# Side-chain swaps in a minibinder for MgrA

The target was the HTH-type transcriptional regulator MgrA.

Target sequence: MNNRELYGNIRDVYHLLQKNLDKAIEQYDISYVQFGVIQVLAKSGKVSMSKLIENMGCVPSNMTTMIQRMKRDGYVMTEKNPNDQRETLVYLTKKGEETKKQVDVQYSDFLKENCGCFTKEEEGILEDLLLKWKKHLN

Starting binder sequence: SEKARWKAADTLEDAEQGAAQVRAIGRRVEALAARAGSGEEQEELLNLQDEYRNAREDHRNELENALDRLEKYLPPGEYEALRGRVYAIMNQ

Co-folded model of the target and the binder:
């Protein structure tokens, strides 16, 4: 398997996981990317747009538009940083917090169904290889 | 519902913006393919063709997922009209 095939296989698995997660949470009227934003904000609290992007790992090309839509839909709020007016802070609303609690159930089921295909030995090998790869990519 | 129609408008906006982005990459592929002669230029062409194919795939997947989320919340005739418009934009 060459590097082009390896990259293609990673993309294929990622897209299947995205599609299956989107389907698992479709009743909550949010996408898998928007759920990712909710997860980061629940963990990190009120953060700058820059910090949110840093913590997302994989960011849509129209992140600002997505945050504005999430604000319109009541999941997040924004405010200017009182210590740096050039900076916008983002945080979850009560609706955002409640949605996270509800979606977490479906997310746990999704993980069992979509990531449970490995033996314990295979899980260990995969974990080590992914950590090595992440370190190489910085 | 009114929220479903907001998200239908979002989907159409995303379809137009994504189609424009995919087209821009396609034009770069065409320009490079017309002039690539060196081994370095041929390697660049392969990478750009991959970028084009990946961008089209990502755009299609995003729109299809958005349509799937909306199907339950729009009247069937309105959903089919939206779906038709999205695919027309995507295939332009």
């Amino acid at each position: 398997m060459n590097n082009r095939e390896l990259y293609g296989n990673i993309r294929d698995v990622y897209h299947l996981l995205q599609k299956n997660l989107d389907k698992a949470i479709e009743q909550y009227d949010i996408s898998y990317v928007q759920f990712g934003v909710i997860q980061v904000l629940a963990k990190s609290g009120k953060v700058s747009m820059s910090k949110l992007i840093e913590n997302m790992g994989c960011v849509p090309s129209n992140m600002t538009t997505m945050i504005q839509r999430m604000k319109r839909d009541g999941y997040v709020m924004t405010e200017k940083n009182p210590n740096d007016q050039r900076e916008t802070l983002v945080y979850l609303t009560k609706k955002g917090e409640e949605t996270k609690k509800q979606v977490d159930v479906q997310y746990s089921d999704f993980l069992k169904e979509n990531c449970g295909c490995f033996t314990k030995e295979e899980e260990g090998i995969l974990e080590d290889l992914l950590l090595k790869w992440k370190k190489h990519l910085n | 519902s009114e929220k479903a129609r907001w998200k239908a408008a979002d989907t159409l906006e995303d379809a137009e913006q994504g189609a424009a982005q995919v087209r821009a990459i396609g034009r770069r592929v065409e320009a490079l393919a017309a002039r690539a002669g060196s081994g370095e230029e041929q390697e660049e062409l392969l990478n750009l063709q991959d970028e084009y194919r990946n961008a089209r795939e990502d755009h299609r997947n995003e729109l299809e997922n958005a349509l799937d989320r909306l199907e339950k919340y729009l009247p069937p005739g309105e959903y089919e009209a939206l779906r038709g418009r999205v695919y027309a934009i995507m295939n332009q």

All structures and effects described here came from computation, and none was measured in an experiment.

## Variant 1: K to E at position 3, D to L at 14, R to K at 69

In the starting design, the first parent, binder K3 lay near the like-charged target K95, and binder D14 formed a salt bridge with target R69. The binder's own R69 paired with target D22 and rested against S31.

The triple swap was predicted to destabilize the complex severely. No reliable binding pose emerged, so new contacts could not be read. Disrupted salt bridges were a plausible cause, but no single swap could be blamed.

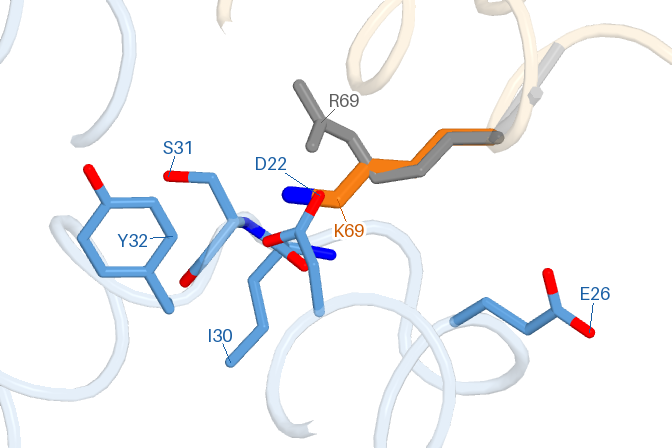
R to K at binder position 69, overlaid on the parent's pose, with the old side chain gray, the new one orange and target residues including D22 and S31 blue. These views use one predicted model apiece and draw its polar contacts as dashes; the discussion ignores those that don't recur across predictions.

## Variant 2: N to L at position 65

Binder N65, on helix 2, only grazed target K19 and D22. With leucine there, the design was expected to be a stronger binder, and it became the parent.

L65 packed against target K19, D22 and Y32, while binder K7 and R69 gained contacts with target D29 and D22, respectively. Leucine probably suited the nonpolar surface offered by the tyrosine ring and the carbon portions of the charged side chains.

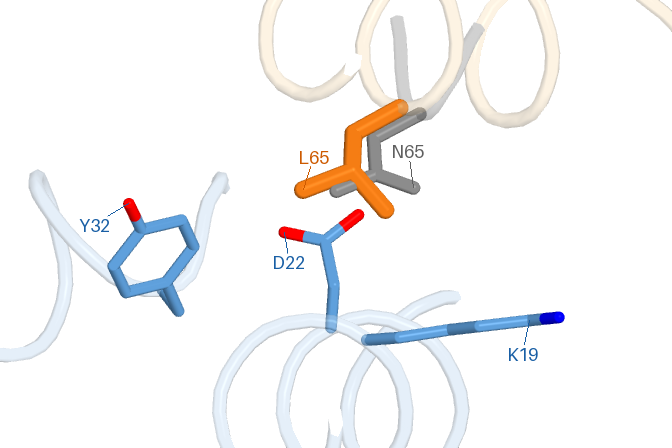
N to L at binder position 65, with target K19, D22 and Y32.

## Variant 3: R to Q at position 69

Binder R69 lay against target D22 and S31, forming a salt bridge with the aspartate. The glutamine variant underperformed the parent in silico.

Q69 hydrogen-bonded to target D22 and the backbone of I30, while binder K7 lost its bond to the target D29 backbone. Neutral hydrogen bonds apparently did not replace the charge pairing and packing of arginine.

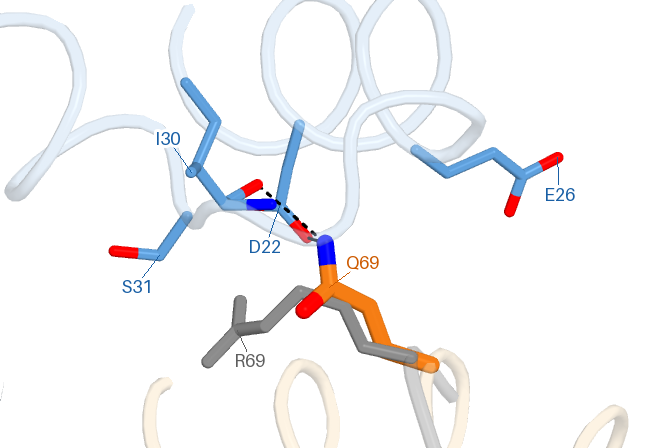
R to Q at binder position 69, with target D22, E26, I30 and S31.

## Variant 4: D to Q at position 10

On helix 1, binder D10 packed against target R69 and formed salt bridges with both R69 and R72. The swap was expected to reduce affinity sharply.

The variant could not be placed on the target with confidence. A negative charge between the two arginines probably anchored this helix, a role that a neutral amide could not fill.

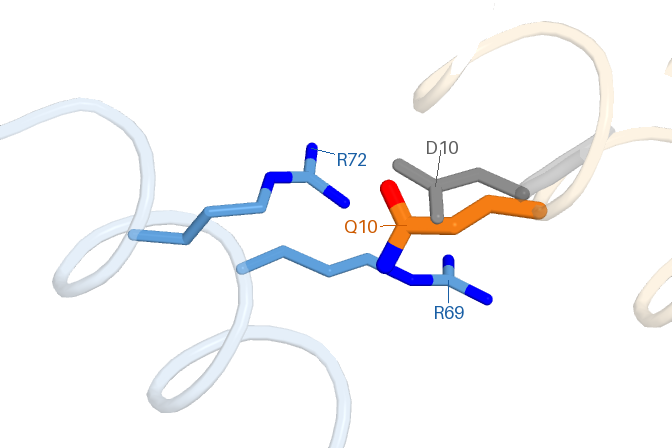
D to Q at binder position 10, overlaid on the parent's pose, with target R69 and R72.

## Variant 5: E to I at position 57

Binder E57, on helix 2, formed a salt bridge with target R11. Isoleucine was expected to make a weaker binder.

I57 merely brushed target H15. Although binder E43 gained a salt bridge with target R4, giving up a charge pair for so little packing seemed a poor trade.

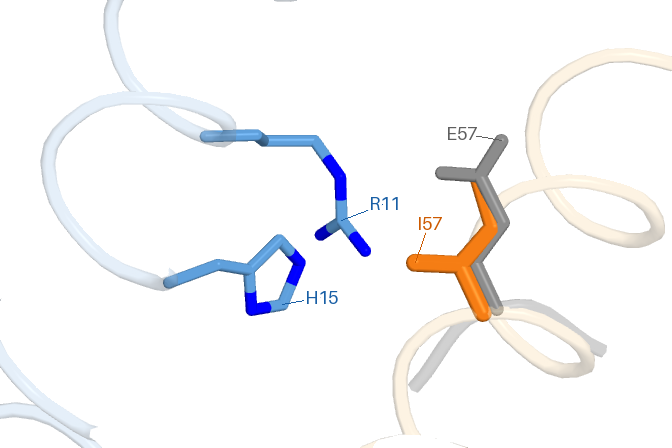
E to I at binder position 57, with target R11 and H15.

## Variant 6: N to H at position 61

Binder N61, on helix 2, touched target H15 and hydrogen-bonded to it. Histidine was predicted to stabilize the complex greatly, and it joined L65 in the new parent.

H61 packed against both target H15 and Q18 and hydrogen-bonded to Q18. Its compact ring likely helped by combining a flat packing surface with a well-placed polar nitrogen.

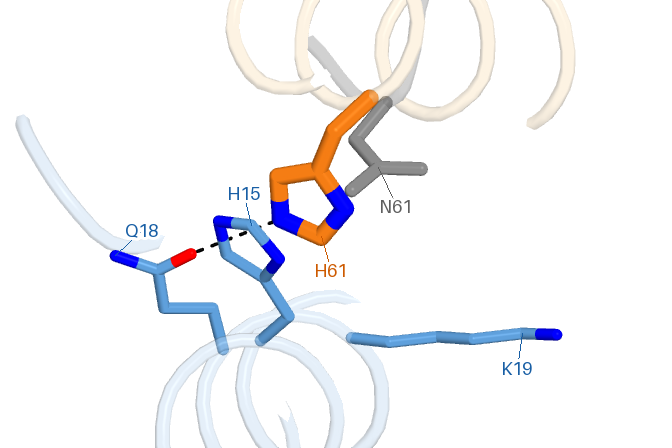
N to H at binder position 61, with target H15, Q18 and K19.

## Variant 7: H to V at position 59

Binder H59 sat on helix 2 without any lasting contact with the target. Predicted affinity was essentially unchanged by the swap, and the parent was kept.

V59 did not engage the target either, which probably explained the tolerance.

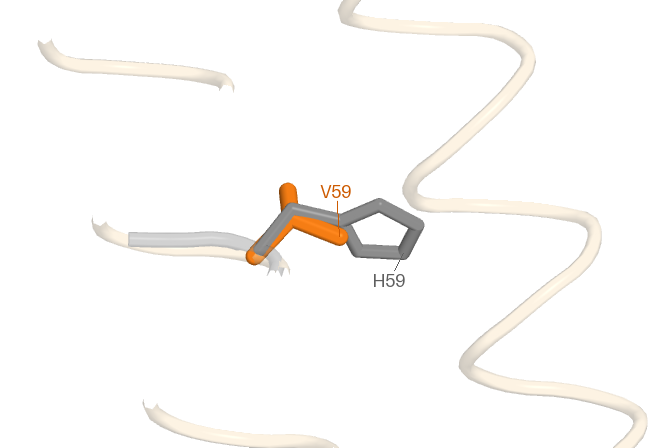
H to V at binder position 59, with no target residue near enough to draw.

## Variant 8: H to Y at position 61

Binder H61 lay against target H15 and Q18, with a hydrogen bond to the latter. The tyrosine variant was expected to be a much weaker binder.

Y61 still packed against target H15 but lost both interactions with Q18. An aromatic ring alone was evidently insufficient, perhaps because the longer tyrosine put its polar group out of position.

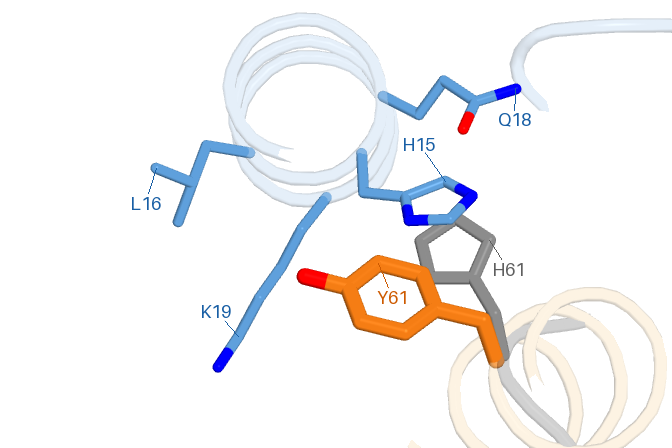
H to Y at binder position 61, with target H15, L16, Q18 and K19.

## Variant 9: D to F at position 10, E to W at 13, D to Y at 50

All three binder acids formed salt bridges: D10 with target R69 and R72, E13 with target R69, and D50 with target R4. In silico, this variant underperformed by a wide margin.

No dependable pose was found. Bulky, uncharged rings presumably matched these arginines poorly, although the three effects could not be separated.

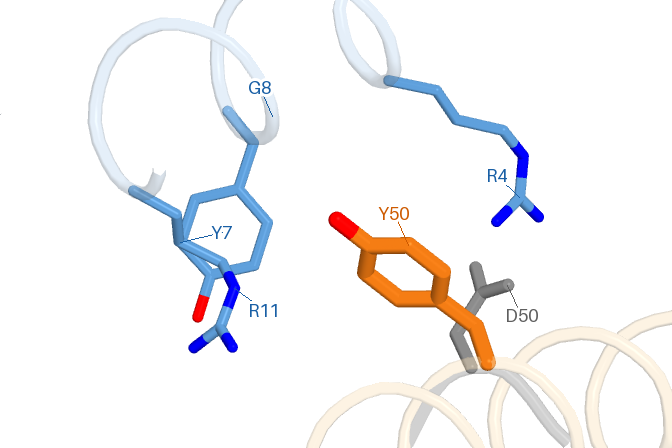
D to Y at binder position 50, overlaid on the parent's pose, with target R4, Y7, G8 and R11.

## Variant 10: D to I at position 10

In this parent, binder D10 bridged target R69 and R72, with packing and a backbone hydrogen bond to R69 as well. Isoleucine was predicted to destabilize the complex greatly.

The binding pose was again uncertain. Polar and nonpolar replacements had now fared alike, pointing to the lost carboxylate as the common cause.

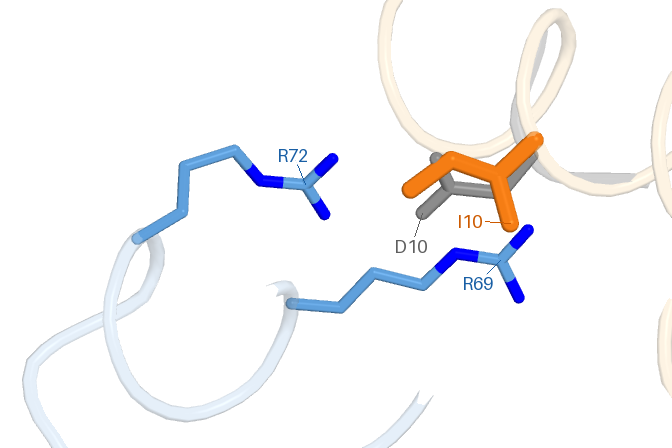
D to I at binder position 10, overlaid on the parent's pose, with target R69 and R72.

## Variant 11: E to Q at position 13

Binder E13, one helical turn from D10, formed a salt bridge with target R69. The variant performed about as well as the parent in silico and was not carried forward.

Q13 held target R69 through a hydrogen bond. The charge was probably dispensable here because binder D10 and D14 already paired with that arginine.

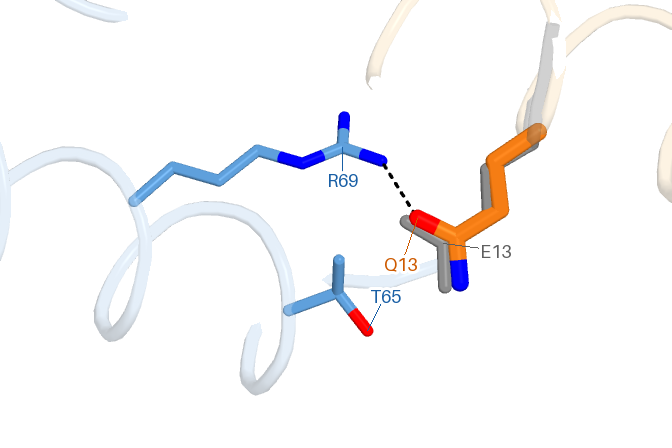
E to Q at binder position 13, with target T65 and R69.

## Variant 12: W to F at position 6, D to R at 58, R to K at 69

Binder W6 rested on target R72, and binder D58 paired with target R11 while hydrogen-bonding to H15. Binder R69 engaged target D22 and S31. Together, the swaps were expected to reduce affinity drastically.

The model gave no trustworthy pose. Placing a positive charge beside target R11 was a likely problem, though that swap was not tested alone.

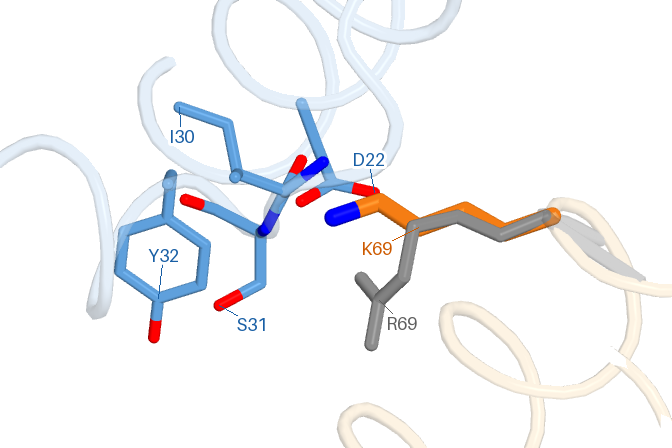
R to K at binder position 69, overlaid on the parent's pose, with target D22, I30, S31 and Y32.

## Variant 13: W to E at position 6

Binder W6, on helix 1, packed against target R72. Glutamate was predicted to leave the complex about as stable as before, so the parent stayed.

E6 kept that packing and added a salt bridge with target R72, but sat near the like-charged D73. Elsewhere, binder K72 paired with target E26, and binder K7 stopped packing against target D29. The gains and losses may have cancelled.

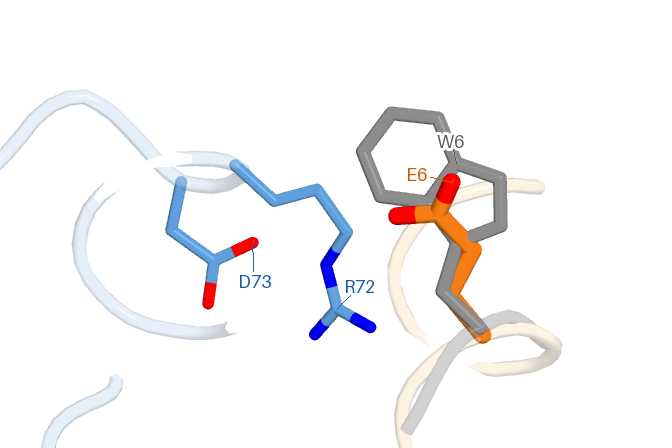
W to E at binder position 6, with target R72 and D73.

## Variant 14: L to W at position 65

Binder L65 nestled against target K19 and Y32. A far weaker binder was expected with tryptophan.

W65 lay against target D22 and S31 instead. Binder N54 and E57 each lost an interaction with target R11, and binder H61 lost its hydrogen bond to target Q18. New polar contacts with target R4, E26 and S61 did not compensate. The large ring probably fitted poorly and shifted the helix.

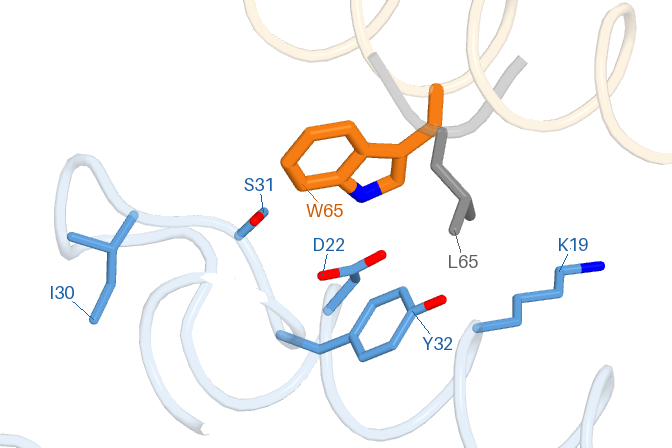
L to W at binder position 65, with target K19, D22, S31 and Y32.

## Variant 15: Q to N at position 17, H to N at 61, E to Y at 62

Binder Q17 hydrogen-bonded to target N62, and binder H61 engaged target H15 and Q18. Binder E62 both packed against and hydrogen-bonded to target Y32. The combination was predicted to destabilize the complex strongly.

N17 and Y62 made no persistent target contacts, while N61 held only target H15. Each site lost interactions, so all three may have contributed.

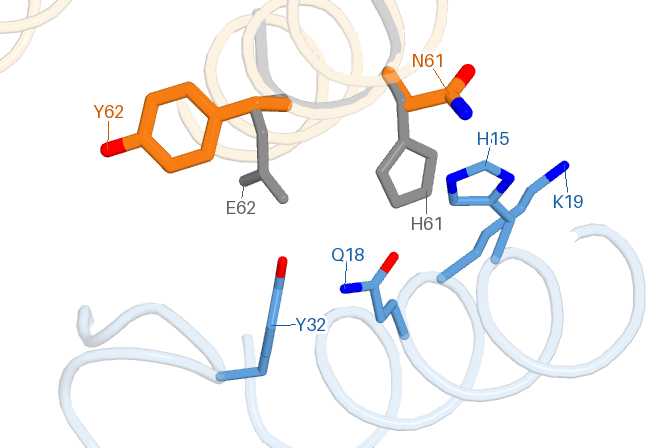
H to N at binder position 61 and E to Y at 62, with target H15, Q18, K19 and Y32.

## Variant 16: H to V at position 59, R to L at 60, Y to K at 73

On helix 2, binder H59 and R60 had no lasting target contacts, and Y73 only skimmed target E26. These swaps were expected to enhance affinity, and all three entered the parent.

V59 and L60 stayed out of contact, K73 lightly touched target E26 and D29, and binder E43 gained a salt bridge with target R4. Lysine may have complemented the nearby acids, but the contacts did not clearly explain the gain. The swap at 59 had been neutral alone, and the other two were not isolated.

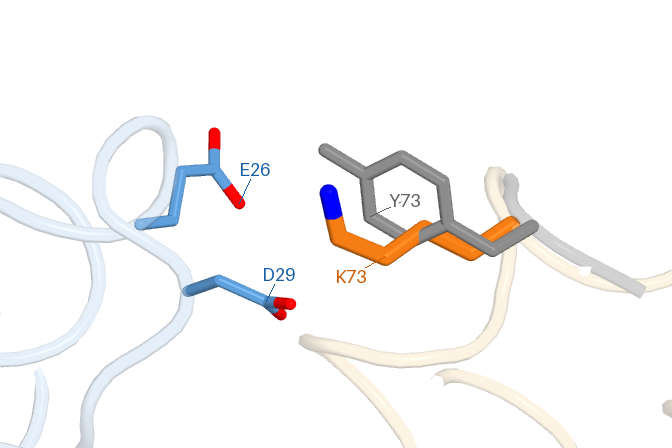
Y to K at binder position 73, with target E26 and D29.

## Variant 17: H to N at position 61

Binder H61 still packed against target H15 and Q18 and hydrogen-bonded to Q18. With asparagine restored, the variant underperformed the parent in silico.

N61 kept a hydrogen bond to target Q18 but lost the packing, and the salt bridge from binder E43 to target R4 disappeared. This suggested that histidine contributed through its ring surface as well as its hydrogen bond.

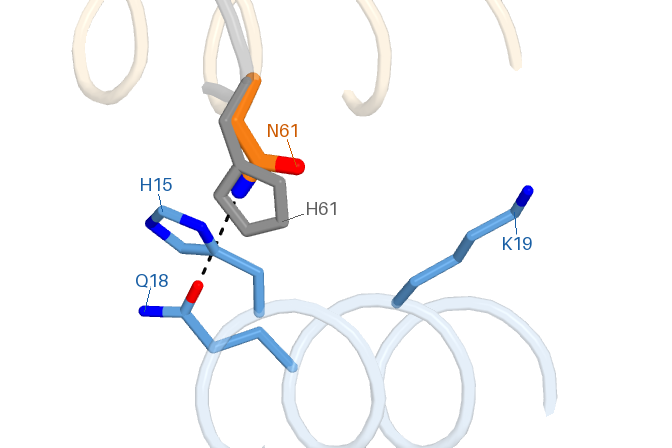
H to N at binder position 61, with target H15, Q18 and K19.

## Variant 18: D to Q at position 10, N to F at 47, K to L at 73

Binder D10 paired with target R69 and R72, binder N47 hydrogen-bonded to target R4, and binder K73 grazed target E26 and D29. The swaps were expected to reduce affinity steeply.

No convincing pose was obtained. The swap at position 10 had done the same by itself in an earlier parent and was probably sufficient, leaving the effects of the others unknown.

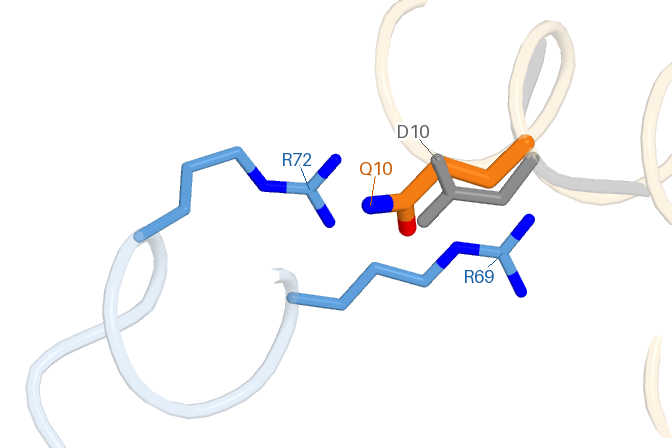
D to Q at binder position 10, overlaid on the parent's pose, with target R69 and R72.

## The final design

Variant 16 was the best of the series and was expected to be a much stronger binder than the start. It carried H to V at position 59, R to L at 60, N to H at 61, N to L at 65 and Y to K at 73.

Final binder sequence: SEKARWKAADTLEDAEQGAAQVRAIGRRVEALAARAGSGEEQEELLNLQDEYRNAREDVLHELELALDRLEKKLPPGEYEALRGRVYAIMNQ

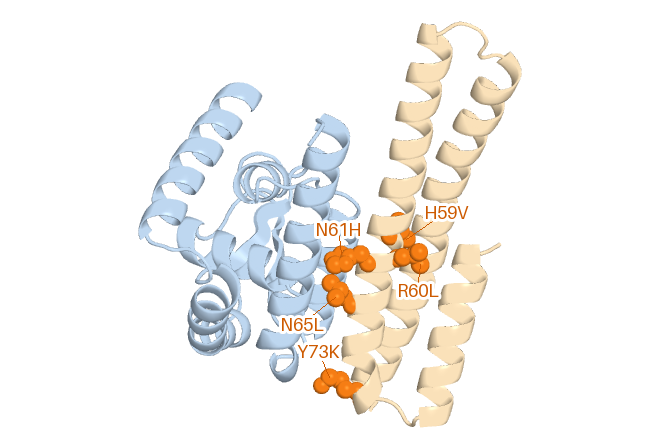
The whole final complex, with the target pale blue, the binder pale orange and side chains that differ from the start as orange spheres.

## What MgrA wants from a binder

The predictions favored acidic side chains facing the target's arginines. The clearest case was binder D10, between target R69 and R72, followed by binder E57 at target R11. Binder D14, D50 and D58 made similar salt bridges but were changed only alongside other residues.

Along helix 2, the predictions favored histidine at 61 against target H15 and Q18, leucine at 65 against target K19, D22 and Y32, and arginine at 69 opposite target D22. Binder positions 6, 13 and 59 tolerated the single swaps tried, while V59, L60 and K73 were favored as a group.

The predictions argued against removing the charge at binder positions 10, 57 or 69, returning to asparagine at 61, or installing larger rings at 61 or 65. At those last two sites, fit appeared to matter more than bulk.